Nanobody design against an M67 family metallopeptidase

The target was an M67 family metallopeptidase from a Chloroflexota bacterium.

Target sequence: MLRVSLATGRMSGSSIESDRLAPAPGTEDAYYPGNAGQPHPGPTRVALPAAIRDAIVAHAHAEAPNEACGLIVGDRSAADGGKALRWVPLRNALASPYRYEIAPDDLLRVTIETDDADEVFWGIVHSHVASPARPSPTDLRQAHYPDALYVLVSLAPSEADPTTEAESLRAWRIVDGGVHEVDLVIDG

Starting nanobody, numbered sequentially along the chain: QVQLVQSGGGLVQAGGSLRLSCAASVRIDSIDIMGWYRQAPGKQRELVADILSNGDTKYADSGKGRFTISRDNAKNTVYLQMNRLKPEDTAVYYCHAFMISGLQGLAWGQGTQVTVSS

Computed backbone of the complex, before any changes:
Amino acid sequence: MLRVSLATGRMSGSSIESDRLAPAPGTEDAYYPGNAGQPHPGPTRVALPAAIRDAIVAHAHAEAPNEACGLIVGDRSAADGGKALRWVPLRNALASPYRYEIAPDDLLRVTIETDDADEVFWGIVHSHVASPARPSPTDLRQAHYPDALYVLVSLAPSEADPTTEAESLRAWRIVDGGVHEVDLVIDG
Amino acid sequence: QVQLVQSGGGLVQAGGSLRLSCAASVRIDSIDIMGWYRQAPGKQRELVADILSNGDTKYADSGKGRFTISRDNAKNTVYLQMNRLKPEDTAVYYCHAFMISGLQGLAWGQGTQVTVSS
Repeated sequence: MLRVSLATGRMSGSSIESDRLAPAPGTEDAYYPGNAGQPHPGPTRVALPAAIRDAIVAHAHAEAPNEACGLIVGDRSAADGGKALRWVPLRNALASPYRYEIAPDDLLRVTIETDDADEVFWGIVHSHVASPARPSPTDLRQAHYPDALYVLVSLAPSEADPTTEAESLRAWRIVDGGVHEVDLVIDG
Repeated sequence: QVQLVQSGGGLVQAGGSLRLSCAASVRIDSIDIMGWYRQAPGKQRELVADILSNGDTKYADSGKGRFTISRDNAKNTVYLQMNRLKPEDTAVYYCHAFMISGLQGLAWGQGTQVTVSS
């Protein structure tokens, strides 16, 4: 079921289409009409340990053709400049190539574990099997964690780095209807 | 904001039974998970039982076959029936309500002491 892709009209709105320029290659944040008048909520750049990036990619491939999901746990929120500490792969309760839902019992368990450790959700991760690593309309409707990064990996071959073949991995802040890309700097 | 009020704990001899109750301030058919964790002195809190909005249940091994979680939507209440209690079941039992909408969606009850004497 792909209601989200059919609903992309919310993101493109008829009054915005005539004034919108196609993004240049490598500048892919220009097409979110909810950003009008919103400053970037910051930070604009965050570090992600290479081991966590690799684990995310491995999990995404292991779950294909279904969308994969999981959490990155940090010492403070990404909004507050916290550090990514560890990767938590989780089960997609929908078992779907088009949508994901972190299984509610798994989310509860990880919520309690991170609270007991005095940690927070730093990143909320899922994969796109055949589309770019940017939020879909469904992703926006389901974005309930404004202080976290939404991190997407694309398994689409057309999105991979043409030289290294590395999967596209991009991060976003979704705040008050705005969608703002954050540069991921792979560390290590 | 979900408030949870617990009742039903107390002192019981080994082999006995207790039923714990947890009443919610909102309709429980809109809550994704309700259930219980427990914490014994000197130990980390641990899952006891969960019931999901679709009615599916999950039990920790320590109580499986002895404990039953159930709900009454009309009373906005979830119950934990604990049978054949053992001294190692002695703990403070905390009910919880979890809504998948975020960290602010997790609520805990005040805690109920269960003491099982040998």

All structures and binding effects described here were computed rather than measured.

Trial 1. K58R, F98N and L103T changed the binder's Lys58, which formed a salt bridge with target Asp105; its Phe98, which lay against target Leu107, Leu108 and Thr111; and its Leu103, which had no stable contact. The predicted effect was strongly negative, and the starting design was kept. No reliable pose emerged. Losing a ring fitted to a largely nonpolar helix face was a plausible cause, though it was not tested alone.

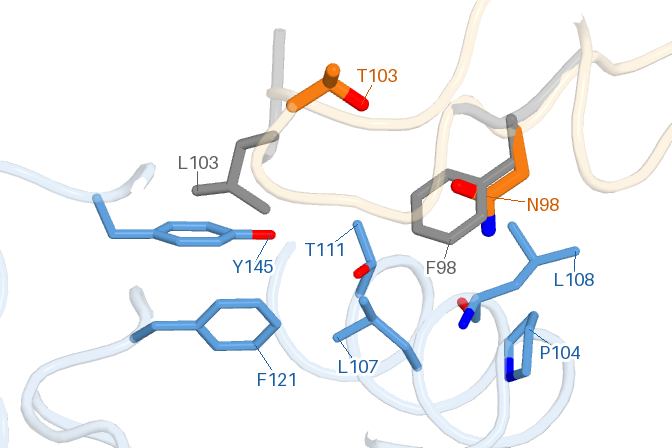
F98N and L103T on the earlier pose near target Leu107, Leu108 and Thr111, with old side chains gray, new ones orange and target residues blue. In every panel, a dashed line is a polar contact in that particular model; the text goes by what most predictions agree on, which may be fewer bonds.

Trial 2. D50I and L103V replaced binder Asp50, which grazed target Leu108, and the unengaged Leu103. The variant ranked lower than the start and was dropped. Binder Ile50 brushed target Asp105 and Leu108, Val103 just reached target His144, and binder Leu106 settled against target Ile112. These contacts did not explain the decline.

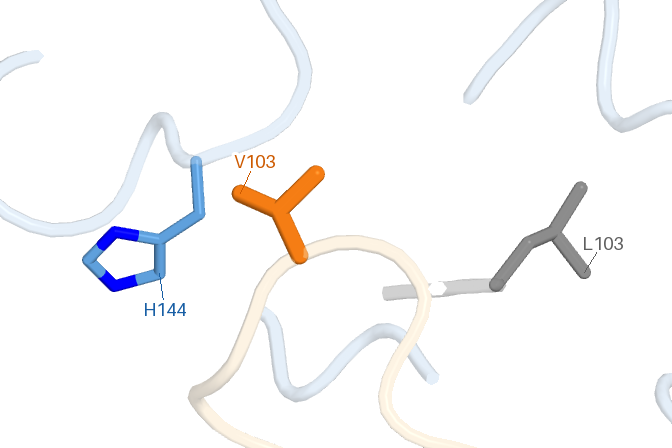
L103V beside target His144, with the old binder laid onto the new pose.

Trial 3. S101E and L103V altered two residues of the binder's CDR3 loop, neither in steady contact. The predicted effect was neutral, so neither was kept. Binder Glu101 gained a salt bridge to target Arg10, and Leu106 met target Leu108 and Ile112. However, binder Phe98 lost target Thr111 and Ile100 lost target Leu107, which may have cancelled the gains.

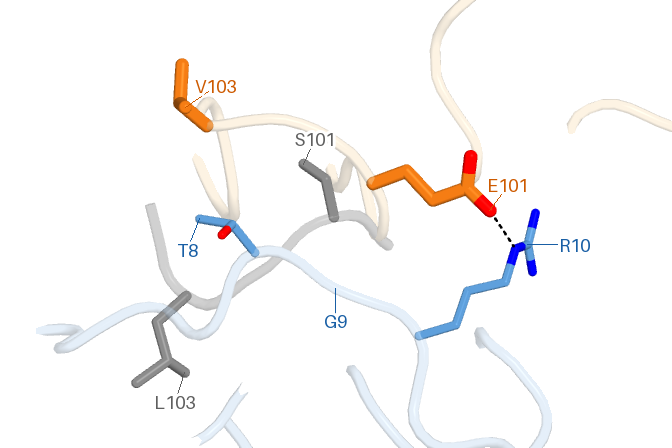
S101E and L103V in the new pose, with target Thr8, Gly9 and Arg10.

Trial 4. I33K and G102T changed binder Ile33, which rested on target Pro104, Asp105 and Leu108, and binder Gly102, which had no regular partner. By the model, the variant was far less likely to bind, and it was discarded. Its pose was uncertain. Lysine may have been a poor substitute for a compact, branched hydrocarbon at this CDR1 site, but G102T could also have contributed.

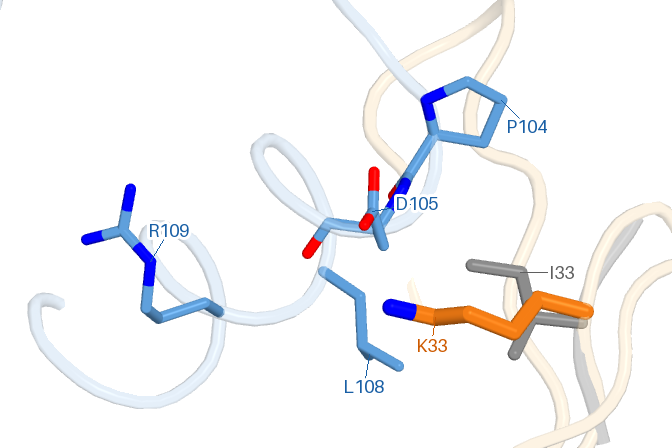
I33K on the earlier pose, near target Pro104, Asp105, Leu108 and Arg109.

Trial 5. G102R and L103F enlarged two binder residues that had no lasting contacts. The design ranked about level with the start, which remained the best design so far. Neither new side chain engaged the target. The pose shifted, bringing binder Ile100's backbone into a hydrogen bond with target Tyr145, Ser101 onto target His144 and Leu106 onto target Ile112, without evident benefit.

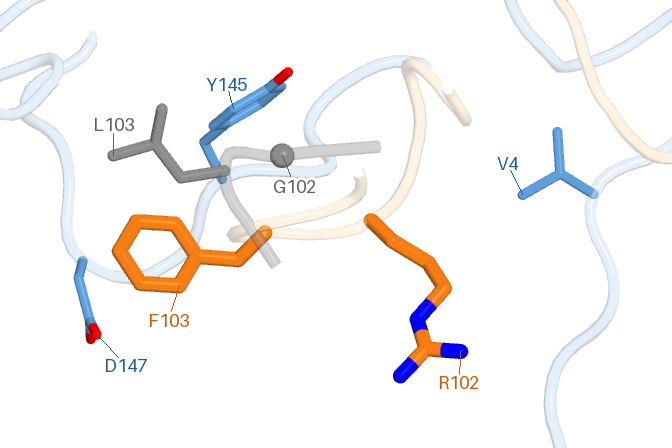
G102R and L103F in the new pose, with target Val4, Tyr145 and Asp147.

Trial 6. D50N and L106I modified binder Asp50, at the edge of target Leu108, and binder Leu106, which skimmed target Leu108, Thr111 and Ile112. Predicted binding was essentially unchanged, and the pair was set aside. Ile106 sat more firmly on those three residues while Asn50 stayed marginal, so closer packing did not guarantee a gain.

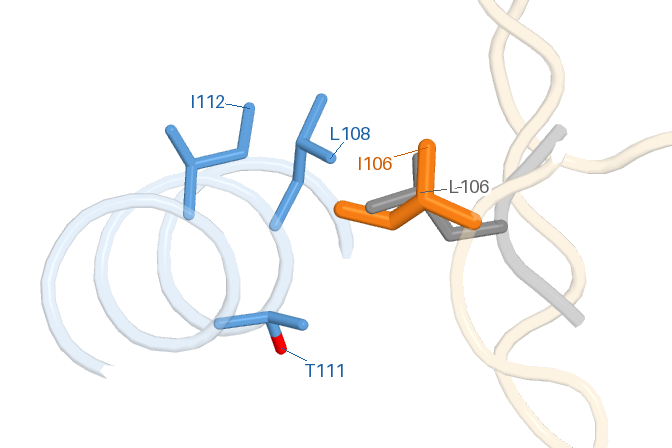
L106I with target Leu108, Thr111 and Ile112.

Trial 7. K58N and I100W replaced binder Lys58, the partner of target Asp105, and binder Ile100, which contacted target Pro104 and Leu107. The combination was computed to be highly unfavorable and was rejected. The binder could not be placed with confidence. Either the lost charge pair or a poor fit of the bulky tryptophan might have been responsible.

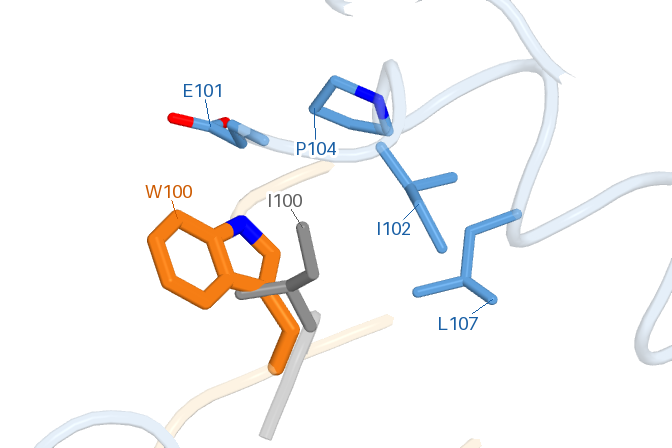
I100W on the earlier pose, near target Glu101, Ile102, Pro104 and Leu107.

Trial 8. G102P, L103Q and Q104R rewrote three consecutive CDR3 residues, all without steady contacts. The variant ranked higher and became the best design so far. Binder Arg104 lay against target Leu107 and Phe121 and hydrogen-bonded to target Thr111 and Tyr145, whereas Pro102 and Gln103 only grazed target Thr8. Arginine's long stem and polar tip probably suited this mixed surface, although proline may also have helped by stiffening the loop.

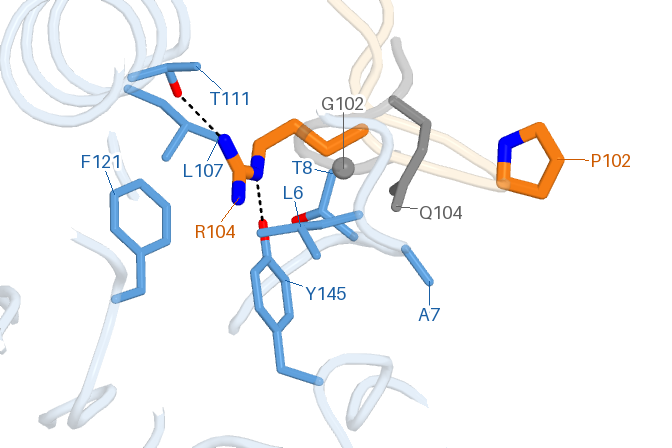
Q104R and G102P in the new pose, with target Thr8, Leu107, Thr111, Phe121 and Tyr145.

Trial 9. L52F in CDR2 and G105K in CDR3 changed two binder residues with no consistent target contact. The predicted effect was positive, and both were carried forward. Phe52 rested on target Asp105, while Lys105 stayed free. In a shifted pose, binder Gln103 hydrogen-bonded to the backbone of target His144. Binder Arg104 added packing against target Thr111 and now bonded to target Tyr145 through its own backbone. The gain may have come from the ring, the repositioned loop or both.

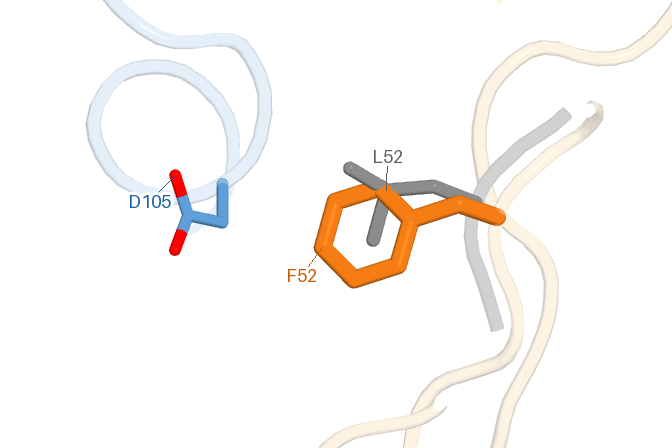
L52F beside target Asp105.

Trial 10. K58Y, S101F and R104F placed aromatic rings at three binder sites. Lys58 had paired with target Asp105, Ser101 had been free, and Arg104 had engaged target Thr111, Phe121 and Tyr145. The design ranked far lower and was dropped. Phe101 reached target His144 and Phe104 met target Leu107, Phe121 and Tyr145, but the pose moved and Tyr58 found no partner. The extra packing apparently failed to offset the losses, which included the hydrogen bonds of binder Gln103 and Arg104.

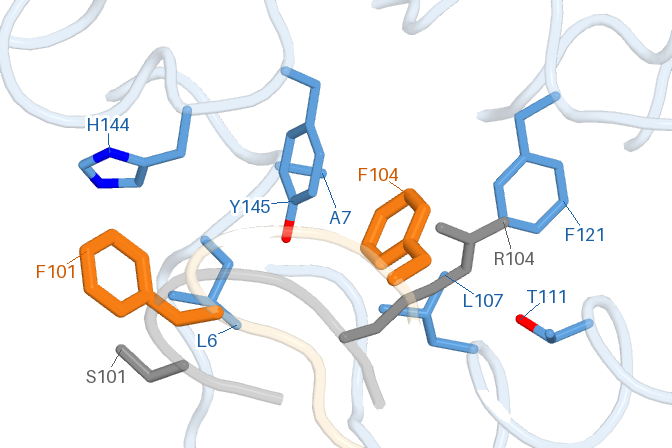
R104F and S101F with target Leu107, Thr111, Phe121, His144 and Tyr145.

Trial 11. P102T and L106R replaced binder Pro102, which brushed target His144, and binder Leu106, by now seated on target Thr111 and Ile112. The model made binding much less likely, so neither was retained. There was no dependable pose. A charge on that largely nonpolar patch may have been costly, as may a looser loop.

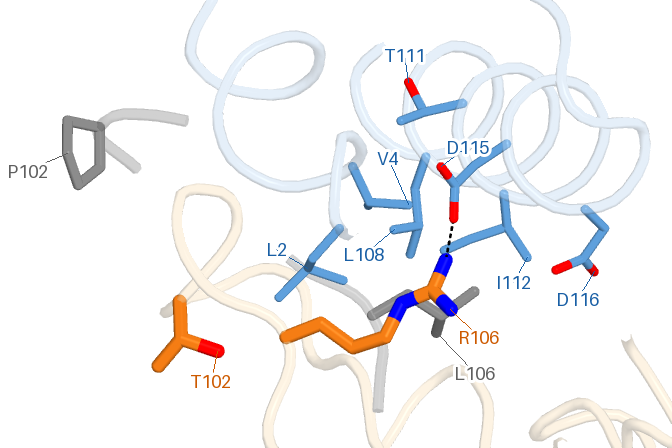
L106R and P102T with target Leu108, Thr111, Ile112, Asp115 and Asp116.

Trial 12. I33K, F98L and P102L changed binder Ile33 and Phe98, which together covered the target helix from Pro104 to Thr111, and binder Pro102, lightly touching target His144. The predicted effect was sharply negative, and the variant was discarded. No pose was trustworthy. Disturbing two fitted hydrophobic contacts was a likely cause, but the three changes could not be separated.

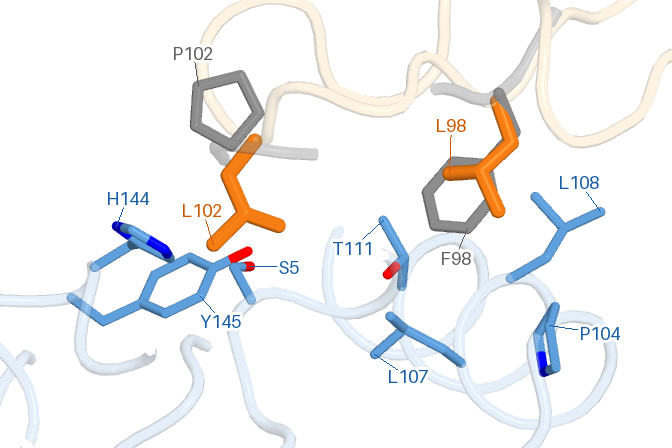
P102L and F98L on the earlier pose, near target Leu107, Leu108, Thr111 and His144.

Trial 13. K58N and S101D altered binder Lys58, still salt-bridged to target Asp105, and the unengaged binder Ser101. The pair was computed to be favorable and joined the best design so far. Asn58 made no steady contact, and Asp101 just reached target Arg3 and Arg10, perhaps gaining from their positive charge. The salt bridge thus appeared dispensable, which pointed to I100W as the likelier problem in trial 7, albeit in a different background.

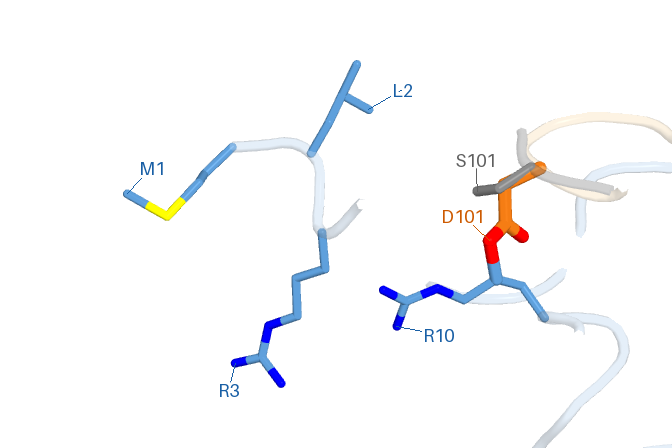
S101D with target Met1, Leu2, Arg3 and Arg10.

Trial 14. P102Q, Q103N and R104H changed the CDR3 tip. Pro102 had touched target His144, Gln103 target His144 and Tyr145, and Arg104 target Leu107, Thr111, Phe121 and Tyr145. This variant ranked much lower and was not kept. The pose shifted, Gln102 disengaged, Asn103 scarcely reached target His144, and His104 retained only target Leu107 and Tyr145. Shorter side chains at binder positions 103 and 104 probably could not sustain the hydrogen bonds.

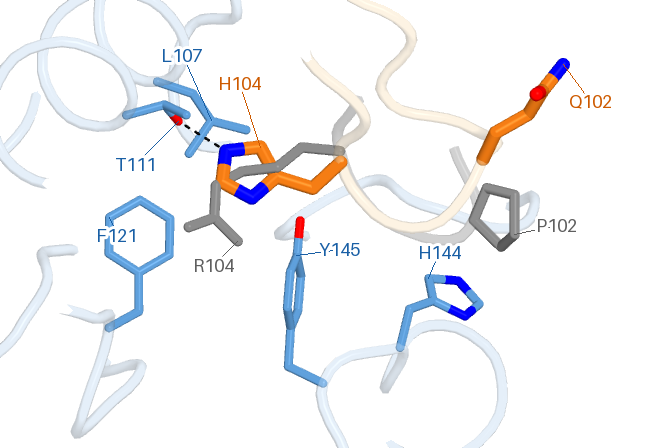
R104H and P102Q with target Leu107, Thr111, Phe121, His144 and Tyr145.

Trial 15. F98Y, I100L and R104F replaced three binder residues that all contacted target Leu107, with Ile100 also reaching target Gly9, Arg10 and Pro104. The changes were computed to be very unfavorable and were rejected. In an altered pose, Tyr98 kept only target Leu108, Leu100 skimmed target Ser5 and Arg10, and Phe104 had no stable contact. Even the conservative swaps may have upset a closely fitted cluster, though losing arginine could have sufficed.

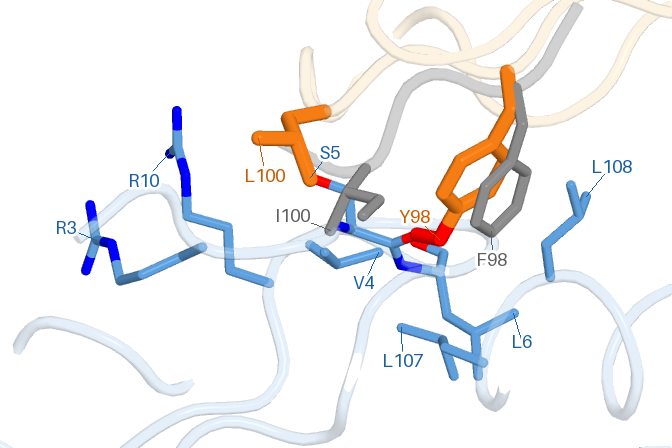
I100L and F98Y with target Ser5, Arg10, Leu107 and Leu108.

Trial 16. I33L, F52Y and R104Y changed binder Ile33, on target Pro104, Asp105 and Leu108; binder Phe52, on target Asp105; and binder Arg104, spanning target Thr111 and Tyr145. By the model, the design was far less likely to bind, and it was dropped. Tyr52 gained hydrogen bonds to target Asp105, but the pose moved, Leu33 lost target Pro104, and binder Tyr104 disengaged. The weakened CDR3 contacts probably outweighed the new bonds.

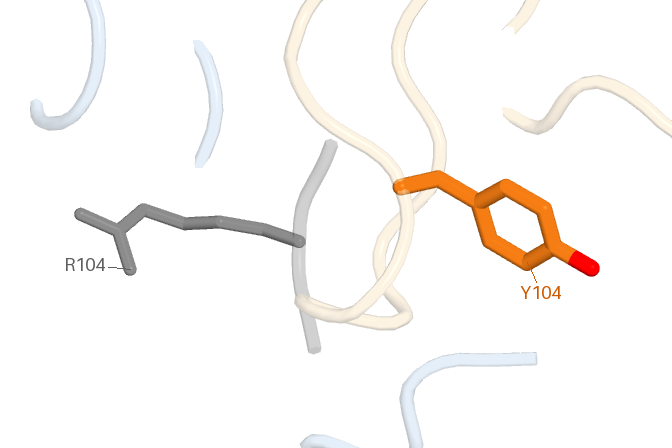
R104Y in the new pose, with no target residue close enough to be drawn.

The best design overall came from trial 13 and ranked far higher than the start, with a confidently predicted interface. It carried L52F, K58N, S101D, G102P, L103Q, Q104R and G105K.

Final nanobody: QVQLVQSGGGLVQAGGSLRLSCAASVRIDSIDIMGWYRQAPGKQRELVADIFSNGDTNYADSGKGRFTISRDNAKNTVYLQMNRLKPEDTAVYYCHAFMIDPQRKLAWGQGTQVTVSS

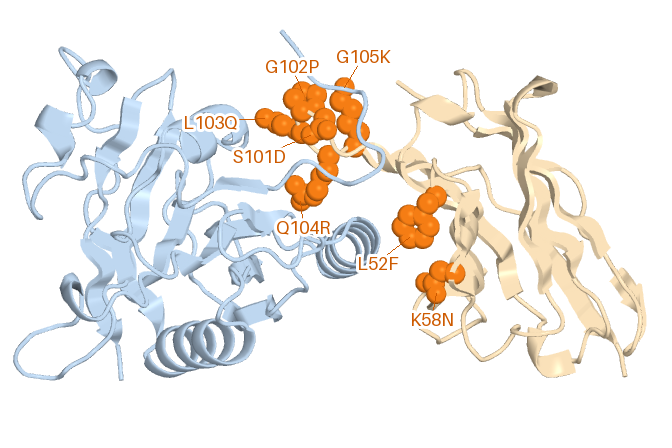
The final complex, with the target pale blue, the binder pale orange and side chains that differ from the start as orange spheres.

The predictions favored a fitted, mostly hydrophobic cover for the target's helical face from Pro104 to Ile112. On the binder, this meant branched Ile33, Ile100 and Leu106 and the rings of Tyr37, Phe52, His96, Phe98 and Trp108, flanked by a salt bridge from Arg45 to target Asp116. Binder positions 37, 45, 96 and 108 were never varied. The predictions also favored long polar side chains after binder Pro102: glutamine at 103 to reach the backbone of target His144, and arginine at 104 to combine packing with hydrogen bonding. Aspartate at binder position 101 appeared to suit the nearby target arginines, and position 58 needed no positive charge.

The model disfavored designs that replaced binder Arg104 with a ring, put a positive charge at binder position 33 or 106, or reshaped binder Phe98 or Ile100. Each of these changes came with others, so their individual effects remained inferences.